# Mutations in a minibinder against a Streptomyces peptidoglycan-binding protein

Target, a peptidoglycan-binding protein from Streptomyces (possibly one domain of it): MAYSAASDRSACVNQVGTRVYRPSSDVQTLKIPNVLLRQGNTGACVRYAQVLLSSHLGAPGPGFVDGIFGPTTRTYVQRFQRNAGLSVDGVVGPNTWYWLMTIN

Starting binder: MSEWEKMLKELEKIEKKLKKEVKKSGSKSIKNKLFLAKRMKRIVKRQQKNYPDDFESAKSTYKVQVRRIKS

This is the structural model for those sequences.
């Protein structure tokens, strides 16, 4: 089973909870993690974001999904944000969570 | 034809198909997919203009988003 995505999602949202969000009335709502991530953050939600980034962009190598929001994770967040038409700030906020989670 | 132009042509075909489907059914699901296709086309045009050297990362995200539109 998809250990990385489903397990990492649960570990994250059990710690921070969720909130209901949609970026526009033209798309459906999602429950997104109730947290903002940036460089320097660690933990289950960082690991979950890294799994989602890997799904969109491909992982840069083994060890990327480590739960540590370092410079490489920031670069990948920025790359995803550019590709998704978001503000390119390197911060995983509500819009970035929304579009990261709308995959597959 | 460039890889950017191939992506845009695929999105134009998807958009045309979805417009016909919206006229037939008007379902919320199909309207949402049409919105996403139009949004993705706008993003690809902007990326081609502003980030022409970063095609490979754009292609990876494009494939994931298009799969969502087609699903």
């Amino acid at each position: 089973m998809a250990y990385s995505a489903a397990s990492d999602r649960s570990a994250c949202v059990n710690q921070v909870g969720t909130r209901v969000y949609r970026p526009s009335s033209d798309v459906q709502t999602l429950k997104i993690p109730n947290v903002l991530l940036r460089q320097g953050n660690t933990g289950a939600c960082v690991r979950y974001a890294q799994v989602l980034l890997s799904s969109h962009l491909g992982a840069p190598g083994p060890g990327f999904v480590d739960g540590i929001f370092g410079p490489t994770t920031r670069t990948y967040v920025q790359r995803f944000q550019r590709n998704a038409g978001l503000s390119v700030d390197g911060v995983v906020g509500p819009n970035t969570w929304y579009w990261l989670m709308t995959i597959n | 034809m460039s890889e950017w132009e191939k992506m845009l042509k695929e999105l134009e075909k998807i958009e045309k198909k979805l417009k016909k489907e919206v006229k037939k059914s008007g379902s919320k699901s199909i309207k949402n997919k049409l919105f996403l296709a139009k949004r993705m086309k706008r993003i690809v045009k902007r990326q081609q203009k502003n980030y022409p050297d970063d095609f490979e990362s754009a292609k990876s995200t494009y494939k994931v988003q298009v799969r969502r539109i087609k699903s």

Every structure and binding effect described here is a computed prediction, and none has been measured.

Round 1. With glutamate in place of the binder's Gln47, predicted affinity is lower than for the starting design. The glutamine, in helix 2, hydrogen-bonds to the target's Asn83, whereas the mutant cannot be placed reliably on the target. Glutamate keeps the shape but trades a hydrogen-bond donor for a negative charge, which may suit this site poorly.

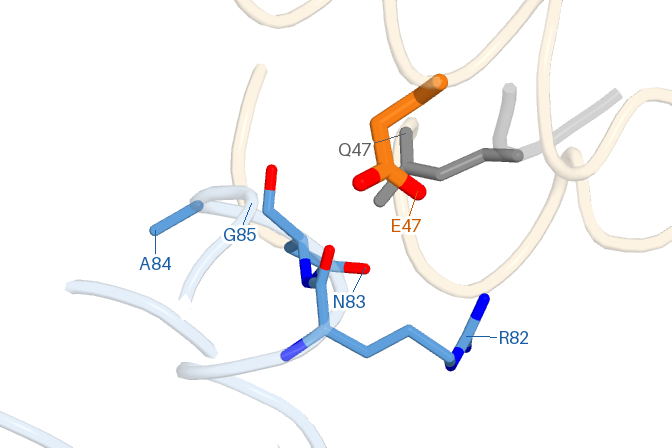
Glutamate in place of Gln47 near Arg82 and Asn83, with the old side chain gray, the new one orange and the target's residues blue. Dashes in these pictures mark polar contacts in a single prediction; the description keeps to bonds found in a majority of the models.

Round 2. Tryptophan in place of Ser57, in the binder's helix 3, is predicted to be damaging. The serine lies against the target's Arg79 and hydrogen-bonds to Asn83 through both backbone and side chain. No dependable complex emerges with tryptophan, perhaps because its rigid double ring is too large here.

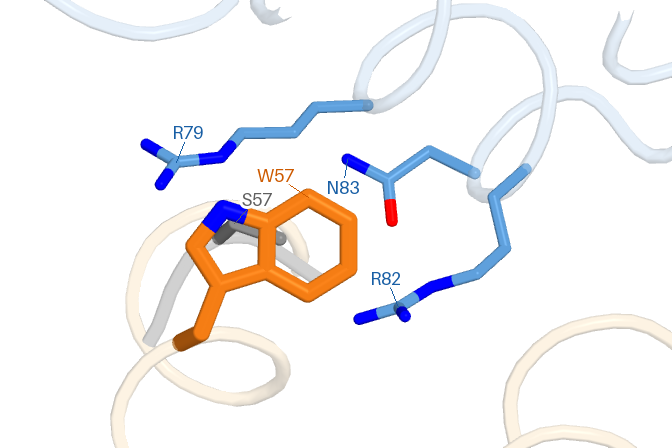
Tryptophan in place of Ser57, with the target's Arg79, Arg82 and Asn83.

Round 3. A binder with lysine in place of Arg39 is less likely to bind, by the model. From helix 2, the arginine hydrogen-bonds to the backbone of the target's Ala84 and rests on Trp99. Lysine preserves the charge yet leaves the binding mode uncertain, suggesting that arginine's reach and flat guanidinium group matter. The starting design remains the running best.

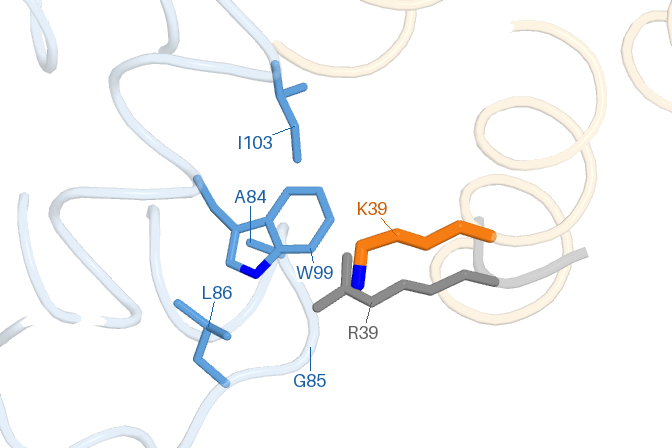
Lysine in place of Arg39, with the target's Ala84, Gly85 and Trp99.

Round 4. Tyrosine in place of Phe35, in the binder's helix 2, raises predicted affinity and is carried forward. Both rings lie against Asp26 and Val27 in a target loop. The added hydroxyl may suit this partly polar surface, though the unchanged contacts do not explain the gain.

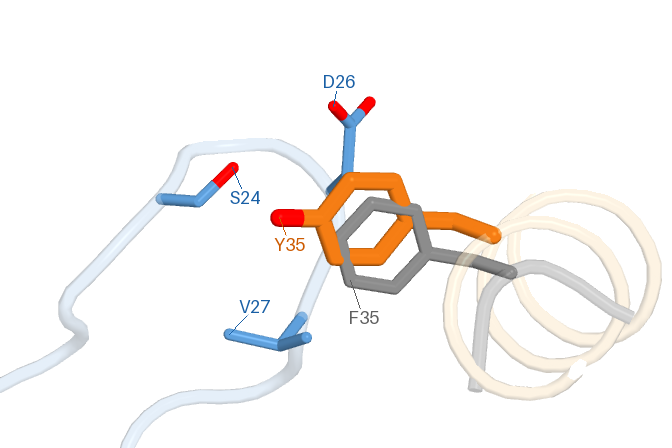
Tyrosine in place of Phe35, with the target's Ser24, Asp26 and Val27.

Round 5. Threonine in place of Asn32, phenylalanine in place of Met40 and leucine in place of Ser57 are together predicted to be advantageous, giving a new running best. In helix 2, the binder's Thr32 hydrogen-bonds to the backbone of the target's Asp26, which asparagine simply rested against, while residue 40 still only grazes Asn83. The new leucine gives up serine's side-chain bond to Asn83 but keeps the backbone bond, and lies against Arg82 as well as Arg79, whose long aliphatic stems can suit a nonpolar neighbor. The binder's Gln47 also switches its hydrogen bond from Asn83 to Arg82. No single mutation can be credited.

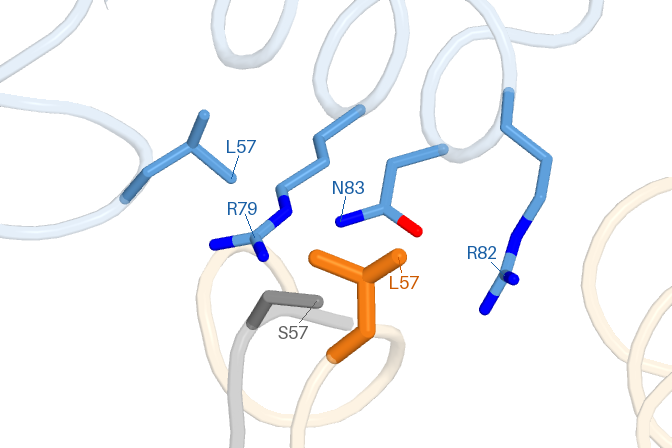
Leucine in place of the binder's Ser57, with the target's Leu57, Arg79, Arg82 and Asn83.

Round 6. Combining leucine in place of Arg39, tryptophan in place of Tyr51 and glutamine in place of Arg68 makes predicted affinity much lower. In the running best, these binder residues meet the target at Ala84 and Trp99, at Arg82, and at Thr102, respectively. The model finds no convincing arrangement for the mutant. Losing the arginines' hydrogen bonds is a plausible cause, but the effects cannot be separated.

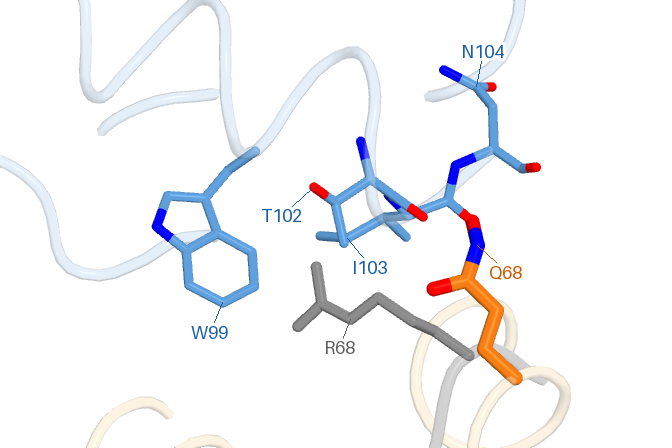
Glutamine in place of Arg68, with the target's Trp99, Thr102 and Ile103.

Round 7. Glutamate in place of Gln47, now tried on the running best, is predicted to be severely damaging. Here the binder's glutamine hydrogen-bonds to the target's Arg82, so an acid might seem a natural partner. Yet the mutant has no well-defined position on the target, and the contacts do not reveal why.

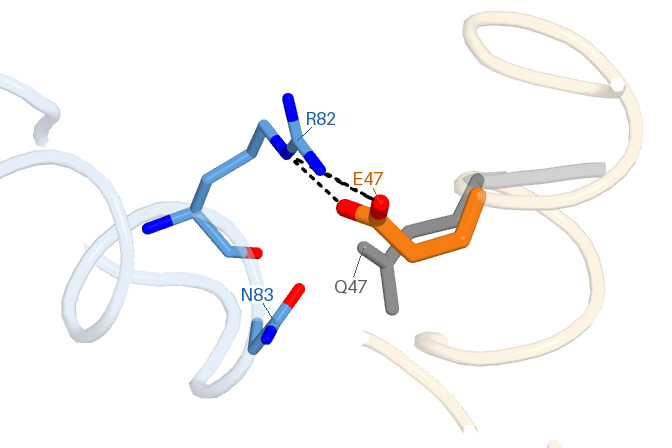
Glutamate in place of Gln47, with the target's Arg82 and Asn83.

Round 8. Leucine in place of Val64 makes the design more likely to bind, by the model, and joins the running best. Either side chain reaches from helix 3 to the target's Ile103, and the binder's Thr61 loses its contact with the target's Leu57. Leucine's extra length and greater preference for helices may account for the gain.

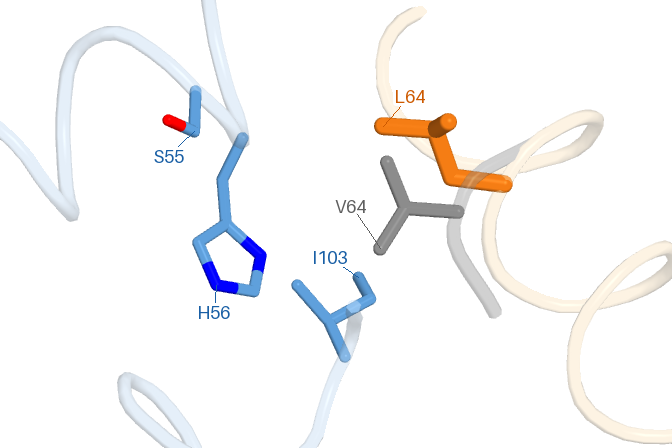
Leucine in place of Val64, with the target's Ser55, His56 and Ile103.

Round 9. Predicted affinity is much lower with glutamate in place of Tyr51. The tyrosine, in the binder's loop between helices 2 and 3, lies against the target's Arg82, while the mutant yields no trustworthy complex. A broad aromatic face seems to serve this arginine better than an opposite charge does.

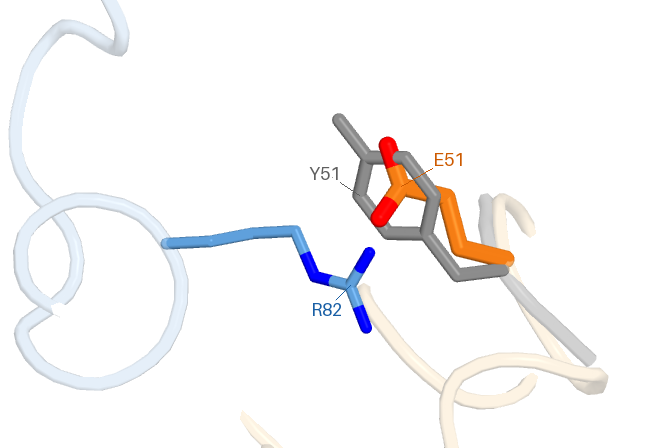
Glutamate in place of Tyr51 beside the target's Arg82, with the variant laid onto the earlier design's pose.

Round 10. With leucine in place of Arg68, the design is far less likely to bind, by the model. This arginine, near the end of the binder's helix 3, touches the target's Trp99, Thr102 and Ile103 and hydrogen-bonds to the backbone and side chain of Thr102. The mutant's placement is unresolved, plausibly because leucine is shorter and its side chain cannot donate hydrogen bonds.

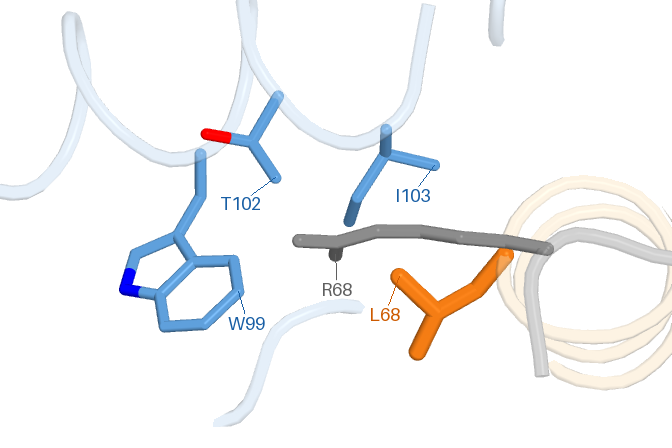
Leucine in place of Arg68, with the target's Trp99, Thr102 and Ile103.

Round 11. Proline in place of Ser60 lowers predicted affinity. The serine only brushes the target's His56, Leu57 and Asn83. Proline settles against that leucine, and the binder's Gln47 and Thr61 gain hydrogen bonds, but its Leu57 loses contact with the target's Arg82 and its Arg68 no longer rests on Thr102. Proline lacks a backbone NH and probably disturbs helix 3.

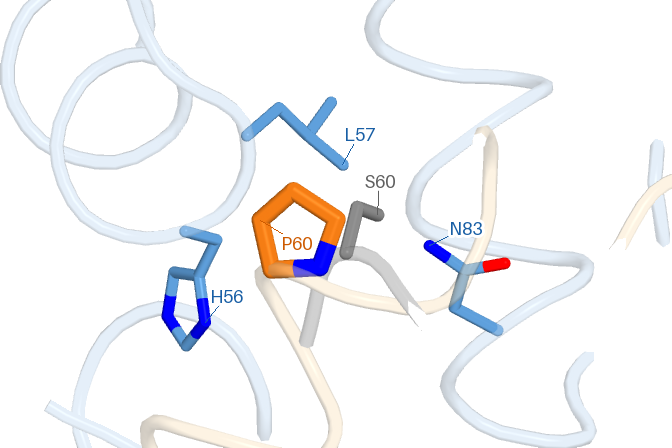
Proline in place of Ser60, with the target's His56, Leu57 and Asn83.

Round 12. Asparagine in place of Ile30 is predicted to be advantageous and is kept in the running best. Neither residue, early in the binder's helix 2, makes lasting contact with the target. The interface therefore offers no explanation, and any benefit may arise within the binder itself.

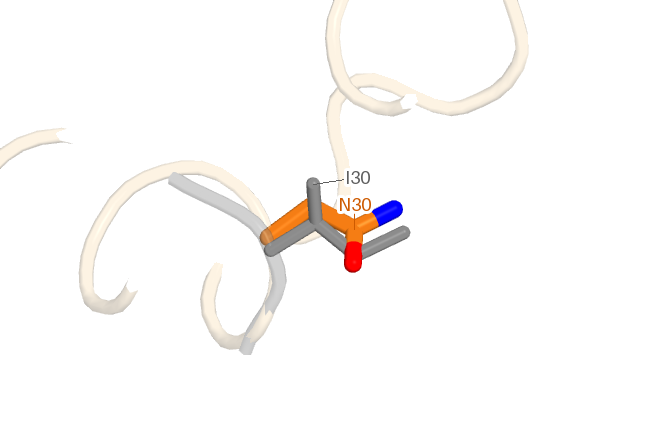
Asparagine in place of Ile30, with no target residue close enough to be drawn.

Round 13. With glutamate in place of both Gln47 and Asp54, and valine in place of Gln65, predicted affinity falls steeply. Both glutamates form salt bridges with the target's Arg82. However, loop residue 54 loses the backbone hydrogen bond and close packing that aspartate had with that arginine, and Val65, in helix 3, touches Ile103 where glutamine bonded to the backbone of Asn83. The binder's Thr32 also loses its bond to Asp26, and its Leu57 parts from Arg82. The extra salt bridge apparently does not compensate, though no mutation is isolated.

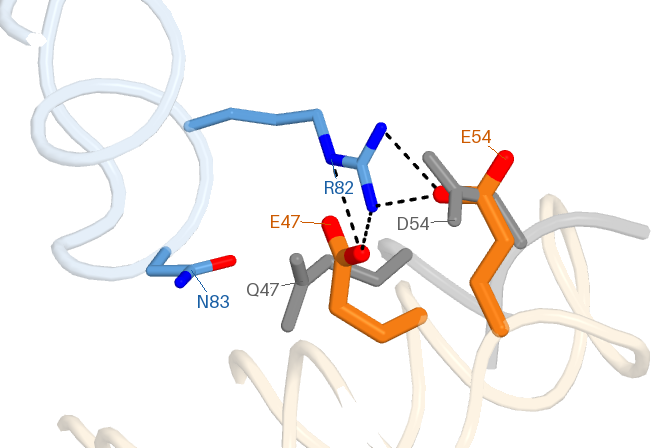
Glutamate in place of Asp54 and of Gln47, with the target's Arg82 and Asn83.

Round 14. Glutamate in place of Lys6, histidine in place of Tyr51 and isoleucine in place of Gln65 are jointly predicted to be very damaging. The binder's Lys6, in helix 1, has no persistent target contact, whereas Tyr51 lies on the target's Arg82 and Gln65 bonds to the backbone of Asn83. No reliable complex results. The smaller ring and the lost amide are both suspects.

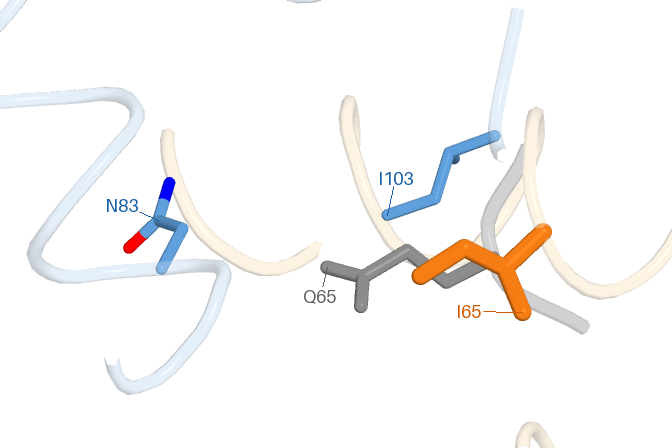
Isoleucine in place of Gln65, with the target's Asn83 and Ile103.

Round 15. Lysine in place of Leu36 leaves the design much less likely to bind, by the model. The leucine projects from helix 2 onto the target's Trp99, and without it the model cannot settle on a binding mode. A flexible, charged side chain probably covers the indole less well than a branched hydrocarbon.

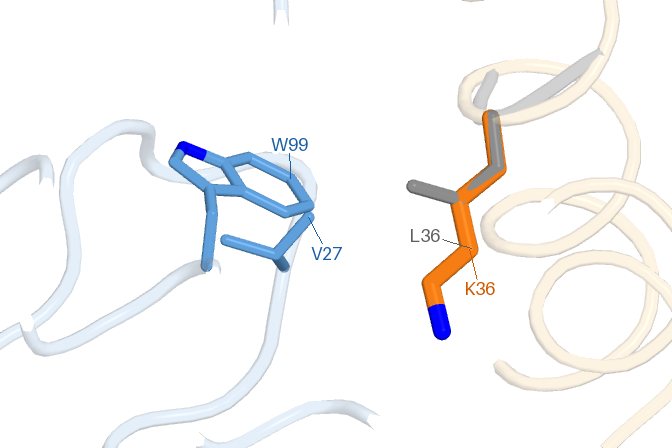
Lysine in place of Leu36 near the target's Val27 and Trp99, with the variant laid onto the earlier design's pose.

Round 16. Predicted affinity is far lower with lysine in place of Ser29, methionine in place of Leu36 and glutamate in place of Gln47. Of these helix 2 residues, Ser29 has no regular partner, Leu36 meets the target's Trp99 and Gln47 bonds to Arg82. The mutant's docking is uncertain. Glutamate at 47 was already unfavorable alone, so this says little about the other mutations.

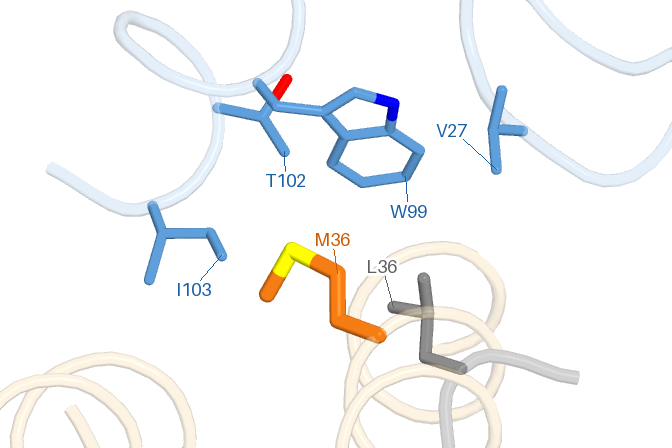
Methionine in place of Leu36, with the target's Val27, Trp99, Thr102 and Ile103.

Round 17. Glutamate in place of Ala58, in helix 3, is predicted to be highly damaging. Alanine hardly reaches the target's Asn83, while glutamate hydrogen-bonds to it and forms a salt bridge with Arg79. The binder's Thr61 and Tyr62 gain bonds too, but its Asp54 and Leu57 stop packing against Arg82, and that leucine loses its backbone bond to Asn83. The new contacts appear to displace more valuable ones.

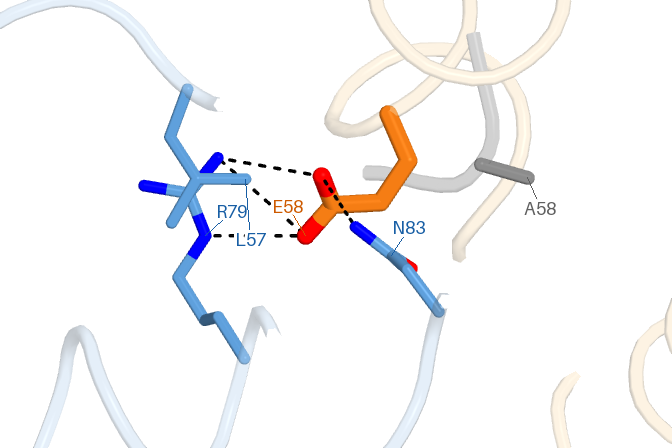
Glutamate in place of Ala58, with the target's Leu57, Arg79 and Asn83.

Round 18. Glycine in place of Ser60 gives lower predicted affinity. Of serine's light contacts, only that with the target's His56 remains. The binder's Phe40 gains contact with Trp99 and its Gln47 with the backbone of Arg82, but its Leu57 leaves Arg79 and Arg82, and Asp54 no longer packs against Arg82. Glycine's flexibility may loosen helix 3, which, like proline, it suits poorly.

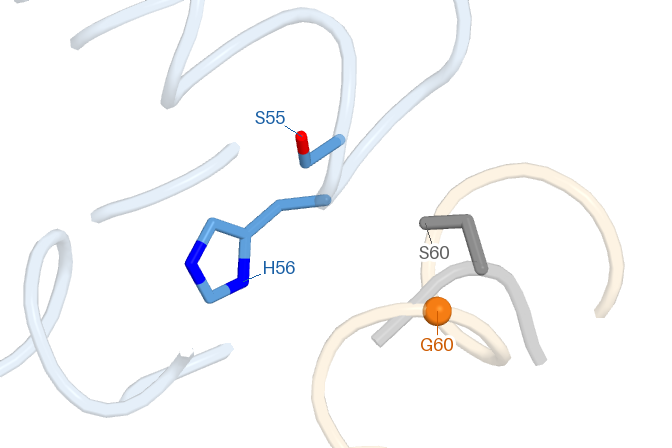
Glycine in place of Ser60 near the target's Ser55 and His56, with the old binder laid onto the new pose.

The best design overall is the one from round 12, carrying Asn30, Thr32, Tyr35, Phe40, Leu57 and Leu64. It is far more likely to bind than the starting design, by the model, and its interface is predicted with confidence.

Final binder: MSEWEKMLKELEKIEKKLKKEVKKSGSKSNKTKLYLAKRFKRIVKRQQKNYPDDFELAKSTYKLQVRRIKS

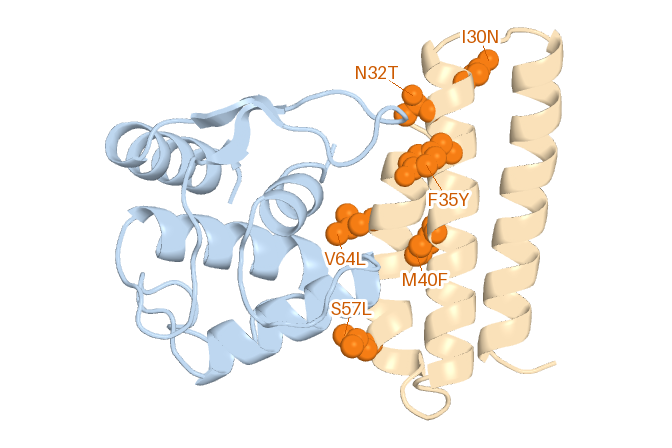
The final complex, with the target pale blue, the binder pale orange and the side chains that differ from the start as orange spheres.

The predictions favor a binder that surrounds the target's Arg82 and Asn83 with a mix of packing and hydrogen bonds. On the binder, that means a neutral amide at 47, an aromatic tyrosine at 51 and, as part of combinations, aspartate at 54, leucine at 57 and glutamine at 65, with Thr61 also bonding to Asn83. Around the target's Trp99, they favor nonpolar leucine at 36 and arginines at 39 and 68, which reach Ala84 and Thr102, while Ile43 covers Ala84 and Gly85. Tyr35 and Thr32 meet the target's Asp26 loop, and leucine suits position 64, lying against His56 in the final model. Away from the interface, asparagine is preferred to isoleucine at 30.

The predictions disfavor glutamate at binder positions 47, 51 and 58, despite the target's nearby arginines, as well as lysine at 36 or 39, leucine at 68, tryptophan at 57, and proline or glycine at 60. In these models, a new salt bridge is a poor trade when it costs the existing packing around the target's Arg82.